# Mutations in an antibody Fv against a DUSAM domain-containing protein

The target is a DUSAM domain-containing protein from Cystobacterineae, and the sequence shown may be one domain of it. The binding site is largely helical, with aromatic side chains set among charged and polar ones.

Target: MEPRDATLDALWNQLWELEQLVHRGGDLELTGDVRNLLLRAAPTVALGEAEAMAALLSVEGAIELLGKIRARVREGSHRLGNALHRMYRLQEQGKLDEARQQMRDLLSVEVVPLYREIAEGELEKMEGAS

Starting Fv: VH: EVQLQQSGPELVKPGASVKMSCKASGYTRDFPLIHWVKQKPGQGLEWIGYIDIDNGPTKYNEKFKGKATLTSDKSSSTAYMELSSLTSEDSAVYYCARLPPFYYWGQGTLVTVSA VL: DIVMTQSPATLSVTPGDRVSLSCRASQSIRNSLHWYRQKSHESPRLLIKYASQLVSGIPSRFSGSGSGSDFTLSINSVEPEDVGVYYCQNNYRLPLTFGSGTKLEIK

Structure prediction before any mutation:
């Protein structure tokens, strides 16, 4: 079987599908599988176990948790994409301090570990280049 | 599923133009930057450029300026690439991808330029 | 443009072999180097990011090392499913550039 980043990819895709179900007016059934999905997904967007477990005491809490996780994925991806574009433009113009600042500004608000890792990597590669 | 879905293969004549699409679905709709990569048969990969499908800015590899034109439709989360003045050198598979490092790639669009 | 040079072009192996694939950048790219595998008739798949960080879901037999201009992808016990072409990619600055690839084959 070909390896891939199936854990995070599968997790975030399943959340997206669940969000679509809820948005179309479908009933969210808080099964063991859905509970496990949300518990595994919460830390991928820096939500603590205690907060996640408390939300999962009801269907309404589970829907709220799903929405919060999905919002962090969605909003974080837009922030990262926009910041990367600004950084590339500034690098092309030779404005390296300003390019580094784009990553620093992102890191001041971003909580999603994957998005922070990418920003930190970009900042590291610019380290010492001023 | 969660994929970048690209339009089907194209068989075109030299001198013509072709426009292909890359539609984001699933959670991949959340990231606005779409990159494009060329792969000639049996050869390596060349980065073409990217577009921000939300806001419309583009950045091109200098090699592809004048050859490739990137556009997008935000409402459908779809990026487009048009190749103009086709020659046999343009025969290739064209991929869309996102998030450098490129975690996700479309399935590719085969373009065959034949007289 | 940063030129990425890969060697060898082709590597024929037996399952269980330990292999190393080389990638050299024409200038320092620090750790901004990613590795992909492309199986026949498939899209590339990210294996290793930032020279040495194994991507979630990729088997632990894969590892990456190196920094600056010399990088290595290692597979400590090759399996038949590892057949494909391996590409390294510069992500240090635009334009993004790829090596010409190393084709891994089973004897």
């Amino acid at each position: 079987m070909e390896p891939r980043d199936a854990t995070l990819d599968a997790l975030w895709n399943q959340l997206w599908e669940l969000e679509q179900l809820v948005h179309r007016g479908g009933d969210l059934e808080l099964t063991g599988d859905v509970r496990n999905l949300l518990l595994r997904a919460a830390p991928t967007v820096a939500l603590g176990e205690a907060e996640a477990m408390a939300a999962l005491l009801s269907v309404e809490g589970a829907i709220e948790l799903l929405g919060k996780i999905r919002a962090r994925v969605r909003e974080g991806s837009h922030r990262l994409g926009n910041a990367l574009h600004r950084m590339y433009r500034l690098q092309e113009q030779g404005k390296l301090d300003e390019a580094r600042q784009q990553m620093r500004d992102l890191l001041s608000v971003e909580v999603v570990p994957l998005y922070r890792e990418i920003a930190e990597g970009e900042l590291e590669k610019m380290e010492g280049a001023s | 599923e969660v994929q970048l879905q690209q339009s089907g293969p194209e068989l075109v004549k030299p001198g013509a133009s072709v426009k292909m699409s890359c539609k984001a679905s699933g959670y991949t709709r959340d990231f606005p930057l779409i990159h494009w990569v060329k792969q000639k048969p049996g050869q390596g990969l060349e980065w073409i450029g990217y577009i921000d499908i939300d806001n419309g800015p583009t950045k091109y590899n200098e090699k592809f300026k004048g050859k490739a034109t990137l556009t997008s439709d935000k409402s459908s989360s779809t990026a487009y690439m048009e190749l103009s003045s086709l020659t046999s050198e343009d025969s290739a598979v064209y991929y869309c991808a996102r998030l450098p490092p490129f975690y996700y790639w479309g399935q590719g669009t085969l373009v065959t330029v034949s007289a | 443009d940063i030129v990425m040079t890969q060697s060898p072009a082709t590597l024929s192996v037996t399952p269980g072999d330990r292999v190393s694939l080389s990638c050299r950048a024409s200038q320092s790219i620090r750790n901004s180097l990613h590795w992909y595998r492309q199986k026949s008739h498939e899209s590339p798949r990210l294996l290793i990011k930032y020279a040495s960080q194994l991507v979630s879901g990729i088997p632990s037999r894969f590892s990456g090392s190196g920094s600056g201009s010399d990088f290595t992808l290692s597979i400590n016990s090759v399996e038949p499913e590892d057949v494909g072409v391996y590409y390294c990619q510069n992500n240090y600055r635009l334009p993004l550039t790829f090596g010409s690839g190393t084709k891994l084959e089973i004897k």

All structures are computer models, and the effects on binding are predicted from them rather than measured. Numbering is sequential along each chain. Binder residues are labelled heavy or light, and unlabelled residues belong to the target. Each design is compared with the working design, the best so far, which is initially the starting Fv.

## Heavy L33Y and light Q53H

Should the binder carry heavy L33Y and light Q53H, its affinity is predicted to fall. Heavy L33 in CDR-H1 rests against G81, while light Q53 in CDR-L2 only grazes E117. Glycine lets a partner approach a helix closely, so tyrosine may be too bulky here. However, the mutant cannot be placed reliably, and the two effects cannot be separated. Neither mutation is kept.

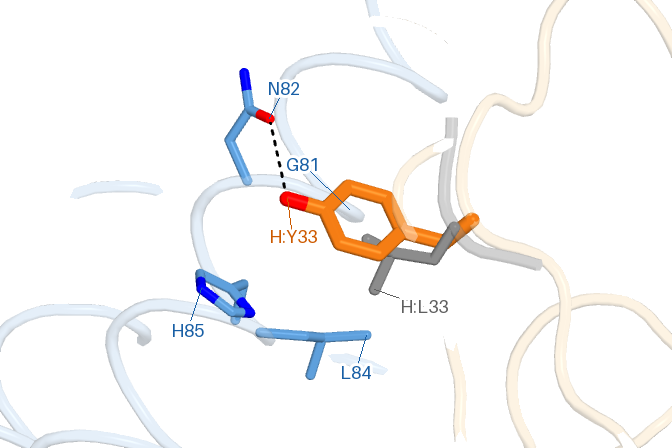
Heavy L33Y beside G81, N82, L84 and H85, with the old side chain gray, the new one orange and target residues blue. The close-ups each come from a single predicted structure, whose polar contacts are dashed; some don't hold up in repeat predictions, and the text doesn't count them.

## Heavy F31T and heavy L33T

Heavy F31T with heavy L33T greatly weakens predicted binding. The original CDR-H1 side chains cover one stretch of helix, heavy F31 on S77 and L80 and heavy L33 on G81. Two small, polar threonines plausibly supply too little nonpolar surface, although no dependable structure confirms this. The pair is dropped.

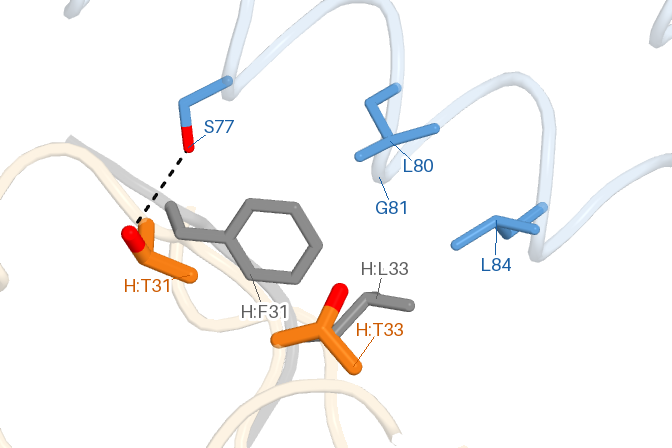
Heavy F31T and heavy L33T with S77, L80, G81 and L84.

## Light L94I

As a variant of the working design, light L94I is predicted to be a weaker binder. The CDR-L3 leucine lies against Y88, and the mutant's contacts are uncertain. Isoleucine has the same size but branches nearer the backbone, which suggests that shape matters here as well as hydrophobicity. Leucine stays.

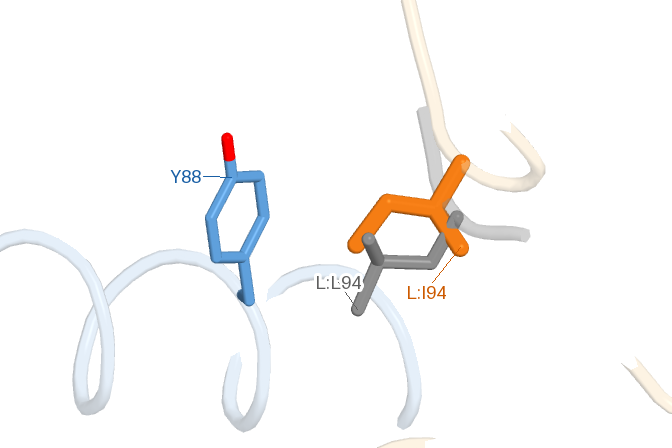
Light L94I next to Y88.

## Heavy L33W

Predicted affinity following heavy L33W decreases relative to the working design. This mutation alone replaces the leucine that meets G81, and it yields no trustworthy binding geometry. Together with the tyrosine result, it suggests that there is little room for an aromatic ring against this helix. The working design is unchanged.

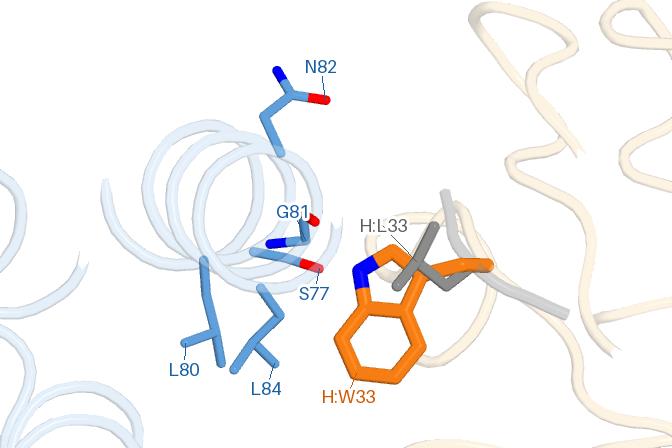
Heavy L33W with S77, L80, G81, N82 and L84.

## Heavy R29A

Under heavy R29A, computed affinity hardly moves. Neither arginine nor alanine at this CDR-H1 position touches the target consistently, so the long, charged side chain appears dispensable. Elsewhere, heavy R98 gains a salt bridge to D9, while heavy V2 leaves N13 and heavy N55 loses its hydrogen bond to N82. These shifts may offset one another. The mutation is not adopted.

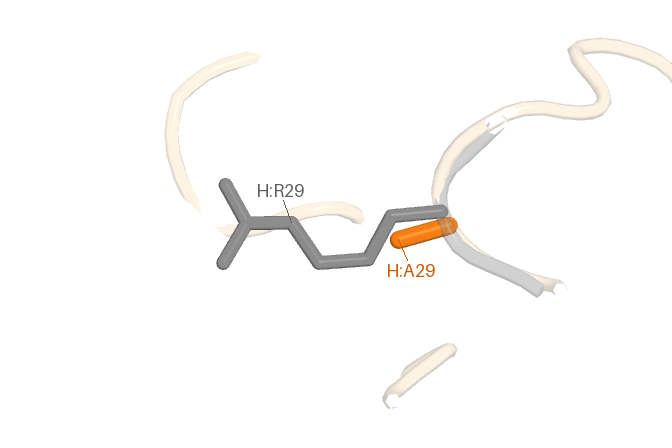
Heavy R29A, with no target residue close enough to be drawn.

## Heavy P32H and heavy Y50S

Should the binder carry heavy P32H and heavy Y50S, its affinity is expected to fall sharply. Heavy P32 sits against H78, and heavy Y50 in CDR-H2 hydrogen-bonds to H85 while contacting both H85 and Y88. Serine lacks that reach, and losing proline may loosen CDR-H1. Either could be responsible, as the mutant complex is unresolved. Both are discarded.

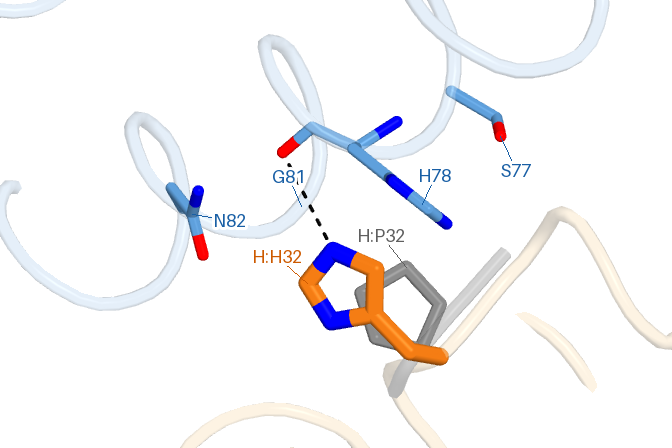
Heavy P32H with S77, H78, G81 and N82.

## Heavy Y27N

Heavy Y27N has essentially no effect on predicted binding. The CDR-H1 tyrosine hydrogen-bonds to D9 and lies across D9, W12 and N13. Asparagine retains only the W12 contact, and the bond from heavy N55 to N82 also disappears. The contacts do not explain why these losses cost so little. Tyrosine is retained.

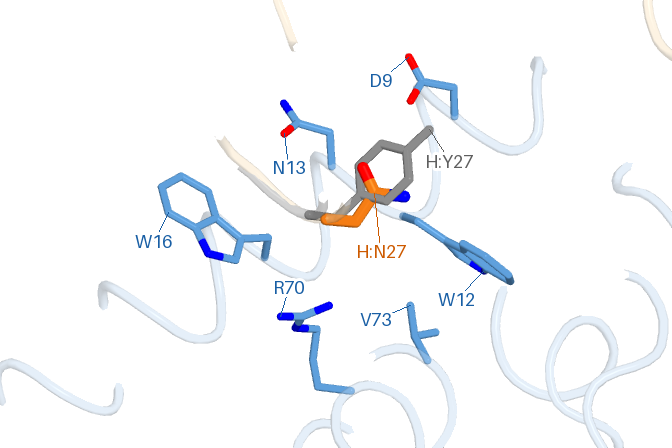
Heavy Y27N near D9, W12, N13 and W16.

## Light N91T and light L94Y

The variant with light N91T and light L94Y is predicted to be a much weaker binder. In CDR-L3, light N91 makes a backbone hydrogen bond to K125, and light L94 meets Y88. Branched threonine could distort the loop, or tyrosine could crowd Y88, but there is no reliable model to distinguish these possibilities. Neither mutation goes forward.

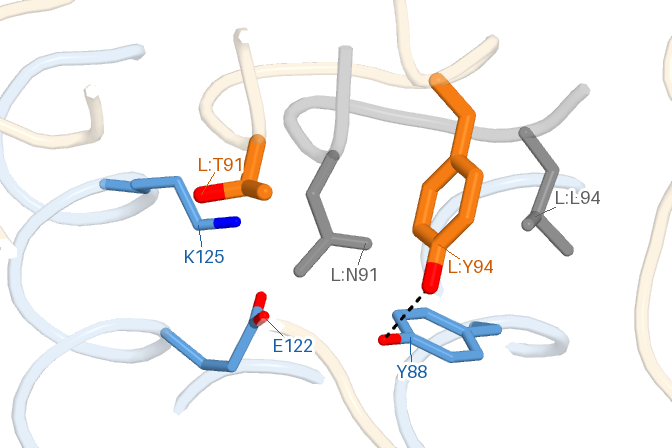
Light N91T and light L94Y with Y88, E122 and K125.

## Heavy D30T and heavy Y50F

Following heavy D30T and heavy Y50F, modelled affinity decreases. Heavy D30 in CDR-H1 forms a salt bridge with R70, contacts R74 and makes a backbone hydrogen bond to S77. The mutant's placement is uncertain, but threonine lacks the charge that pairs with R70, and phenylalanine lacks the hydroxyl that bonds to H85. Either loss could contribute, and the pair is rejected.

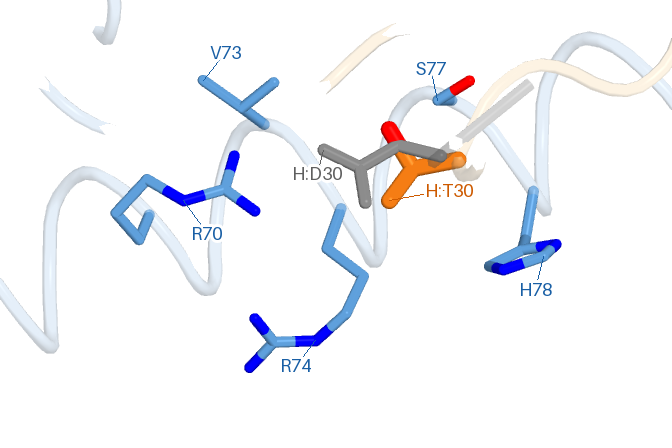
Heavy D30T with R70, V73, R74, S77 and H78.

## Heavy L99P

Under heavy L99P, predicted affinity moves downward. This CDR-H3 leucine only brushes L80 and I118, so direct contact explains little. Proline restricts the backbone and removes an amide hydrogen, which may reshape the loop, though no clear bound structure emerges. Leucine remains.

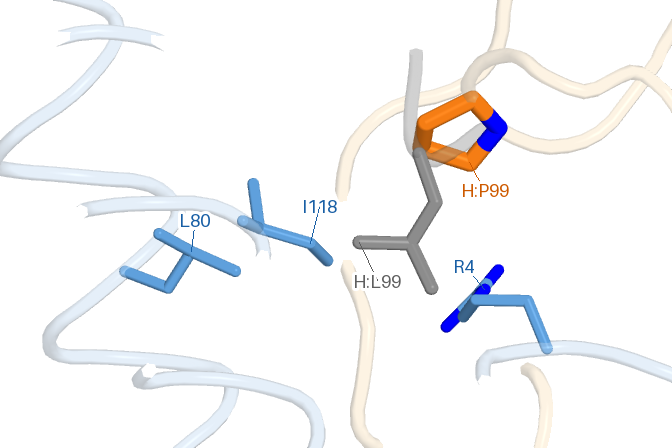
Heavy L99P with R4, L80 and I118.

## Heavy Y27R and heavy P100A

Should the binder carry heavy Y27R and heavy P100A, its affinity is predicted to fall. Arginine replaces the ring beside D9 and W12, and alanine replaces a CDR-H3 proline that scarcely reaches I118. The new contacts cannot be assigned. Because heavy Y27N is tolerated, losing tyrosine is an unlikely explanation by itself. The arginine or a more flexible CDR-H3 may be the cause. Neither mutation is kept.

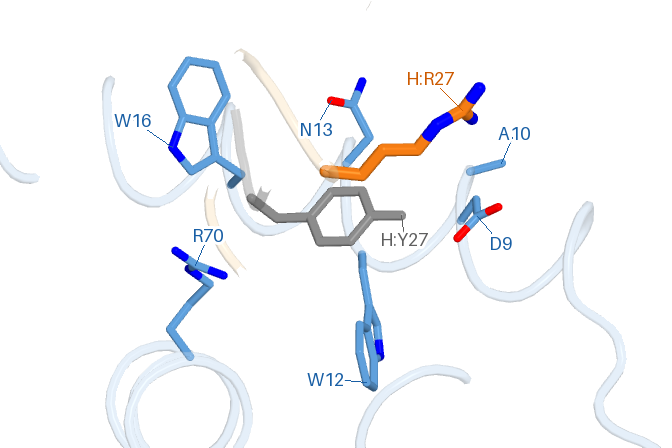
Heavy Y27R near D9, W12, N13, W16 and R70.

## Heavy F31T and light Y50L

Heavy F31T with light Y50L leaves predicted binding about the same. Threonine keeps only a faint contact with S77 and none with L80, while the CDR-L2 leucine gives up the tyrosine's contact with G121. Both rings appear dispensable, unless the mutations compensate for each other. The earlier loss with two threonines therefore more likely reflects heavy L33T or that particular combination. The starting Fv remains the working design.

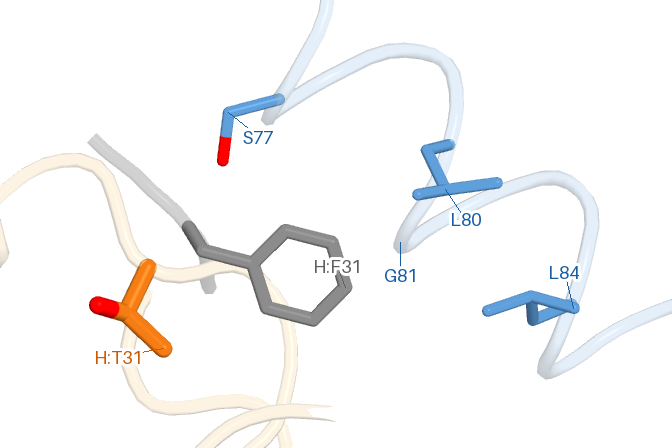
Heavy F31T with S77, L80, G81 and L84.

## Heavy D52N

As a variant of the working design, heavy D52N is predicted to be a stronger binder. The CDR-H2 aspartate hardly reaches N82, whereas asparagine hydrogen-bonds to it. The amide preserves the side chain's size, removes its charge and adds a donor, which plausibly suits a neutral polar partner. Heavy V2 loses its contact with N13. This becomes the working design.

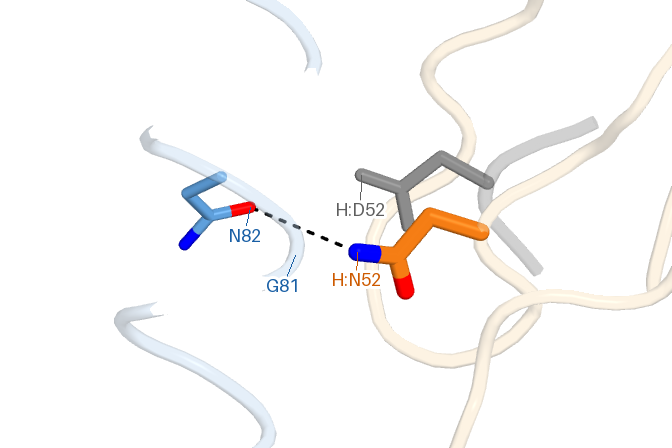
Heavy D52N beside G81 and N82.

## Heavy Y50W

Computed affinity following heavy Y50W decreases greatly against the new working design. Tyrosine bonds to H85 and leans on Y88, whereas the tryptophan mutant has no credible bound arrangement. The larger ring may fit poorly, and it lacks the hydroxyl, as do the serine and phenylalanine tried in earlier pairs. Tyrosine stays.

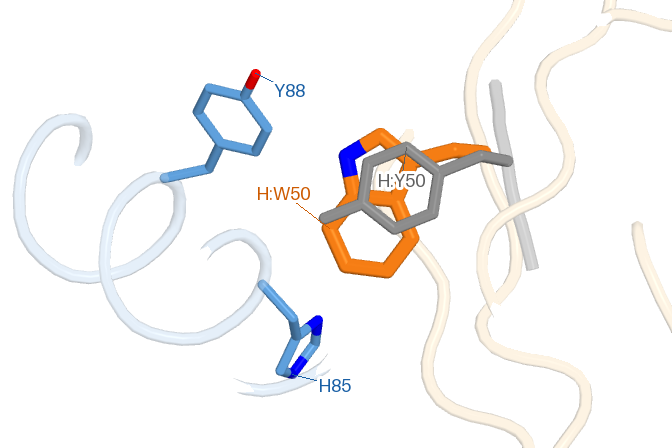
Heavy Y50W with H85 and Y88.

## Heavy D54K and light K49R

Under heavy D54K and light K49R, predicted affinity moves upward. In CDR-H2, lysine keeps the aspartate's packing against H78 but loses its hydrogen bond. Framework residue light K49, paired with E117 at the start, has no consistent partner in the working design, and arginine just reaches D5. The added positive charge may suit the target's acidic residues, but the contacts do not explain the gain or assign it to either mutation. Both are carried forward.

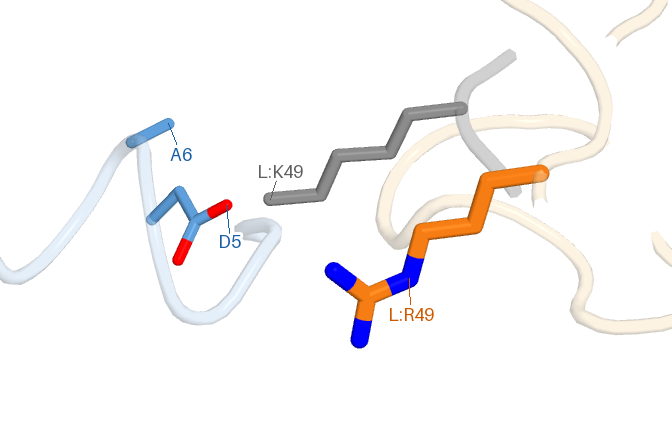
Light K49R near D5 and A6.

## Heavy Y103I

Should the binder carry heavy Y103I, its affinity is expected to rise. In the working design this CDR-H3 tyrosine lies against D5, whereas isoleucine makes only glancing contact with D9. No new strong interaction accounts for the result, although a smaller side chain may let the loop settle more easily. The mutation joins the working design.

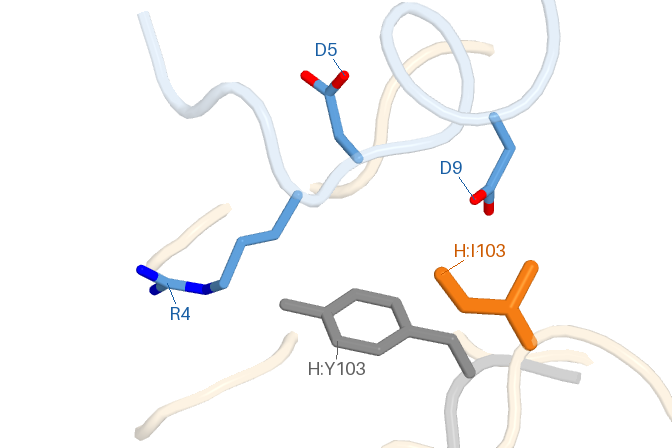
Heavy Y103I with R4, D5 and D9.

## Heavy R29Y

Heavy R29Y greatly weakens predicted binding. Arginine has no stable contact, while tyrosine lies against W12, W16, R70, V73 and R74, hydrogen-bonds to the W12 backbone and makes a backbone hydrogen bond to S77. Heavy F31 shifts from W12 to L80. These extra contacts do not explain the loss. Since alanine is tolerated here, inserting the ring may force CDR-H1 into a less favorable arrangement. The mutation is rejected.

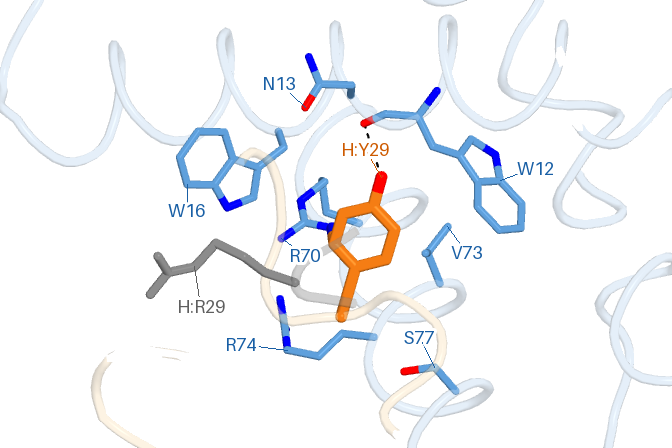
Heavy R29Y, with the old binder laid onto the new pose, near W12, W16, R70, V73, R74 and S77.

## The final design

The best design combines heavy D52N, heavy D54K, heavy Y103I and light K49R. It is predicted to bind far better than the starting Fv, and its interface is modelled with moderate confidence.

Final Fv: VH: EVQLQQSGPELVKPGASVKMSCKASGYTRDFPLIHWVKQKPGQGLEWIGYINIKNGPTKYNEKFKGKATLTSDKSSSTAYMELSSLTSEDSAVYYCARLPPFIYWGQGTLVTVSA VL: DIVMTQSPATLSVTPGDRVSLSCRASQSIRNSLHWYRQKSHESPRLLIRYASQLVSGIPSRFSGSGSGSDFTLSINSVEPEDVGVYYCQNNYRLPLTFGSGTKLEIK

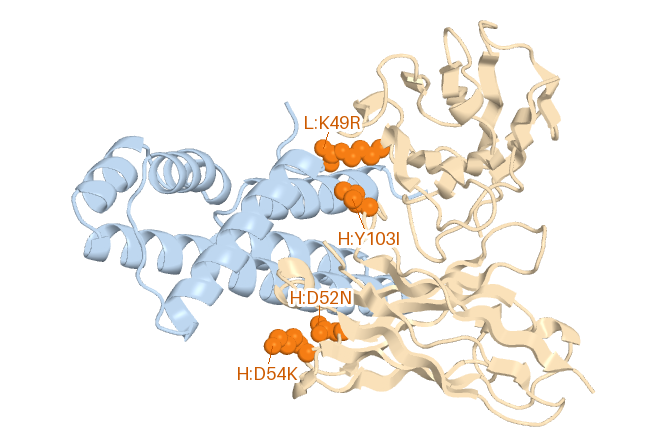
The final complex, with the target pale blue, the binder pale orange and side chains that differ from the start as orange spheres.

## What the predictions favor

The heavy chain carries most of the modelled interface. Along the central helix, the predictions favor a medium aliphatic side chain, heavy L33, against G81 and L84, a neutral amide, heavy N52, at N82, and a hydroxyl-bearing ring, heavy Y50, at H85 and Y88. Y88 also meets light L94, where leucine is preferred even to isoleucine.

Around this core, salt bridges join heavy D30 to R70, heavy K59 to E92 and heavy R98 to D9. Heavy P32 meets H78, heavy N55 bonds to N82, and light N91 and light Y92 hold K125, although none of these residues is tested alone. At the edges, the predictions favor isoleucine over tyrosine at heavy position 103, and heavy K54 with light R49 as a pair. The rings of heavy Y27 and heavy F31 appear replaceable in the starting Fv.

The predictions disfavor bulkier rings at heavy positions 33 and 50, proline at heavy position 99, and tyrosine at heavy position 29, despite the contacts it adds.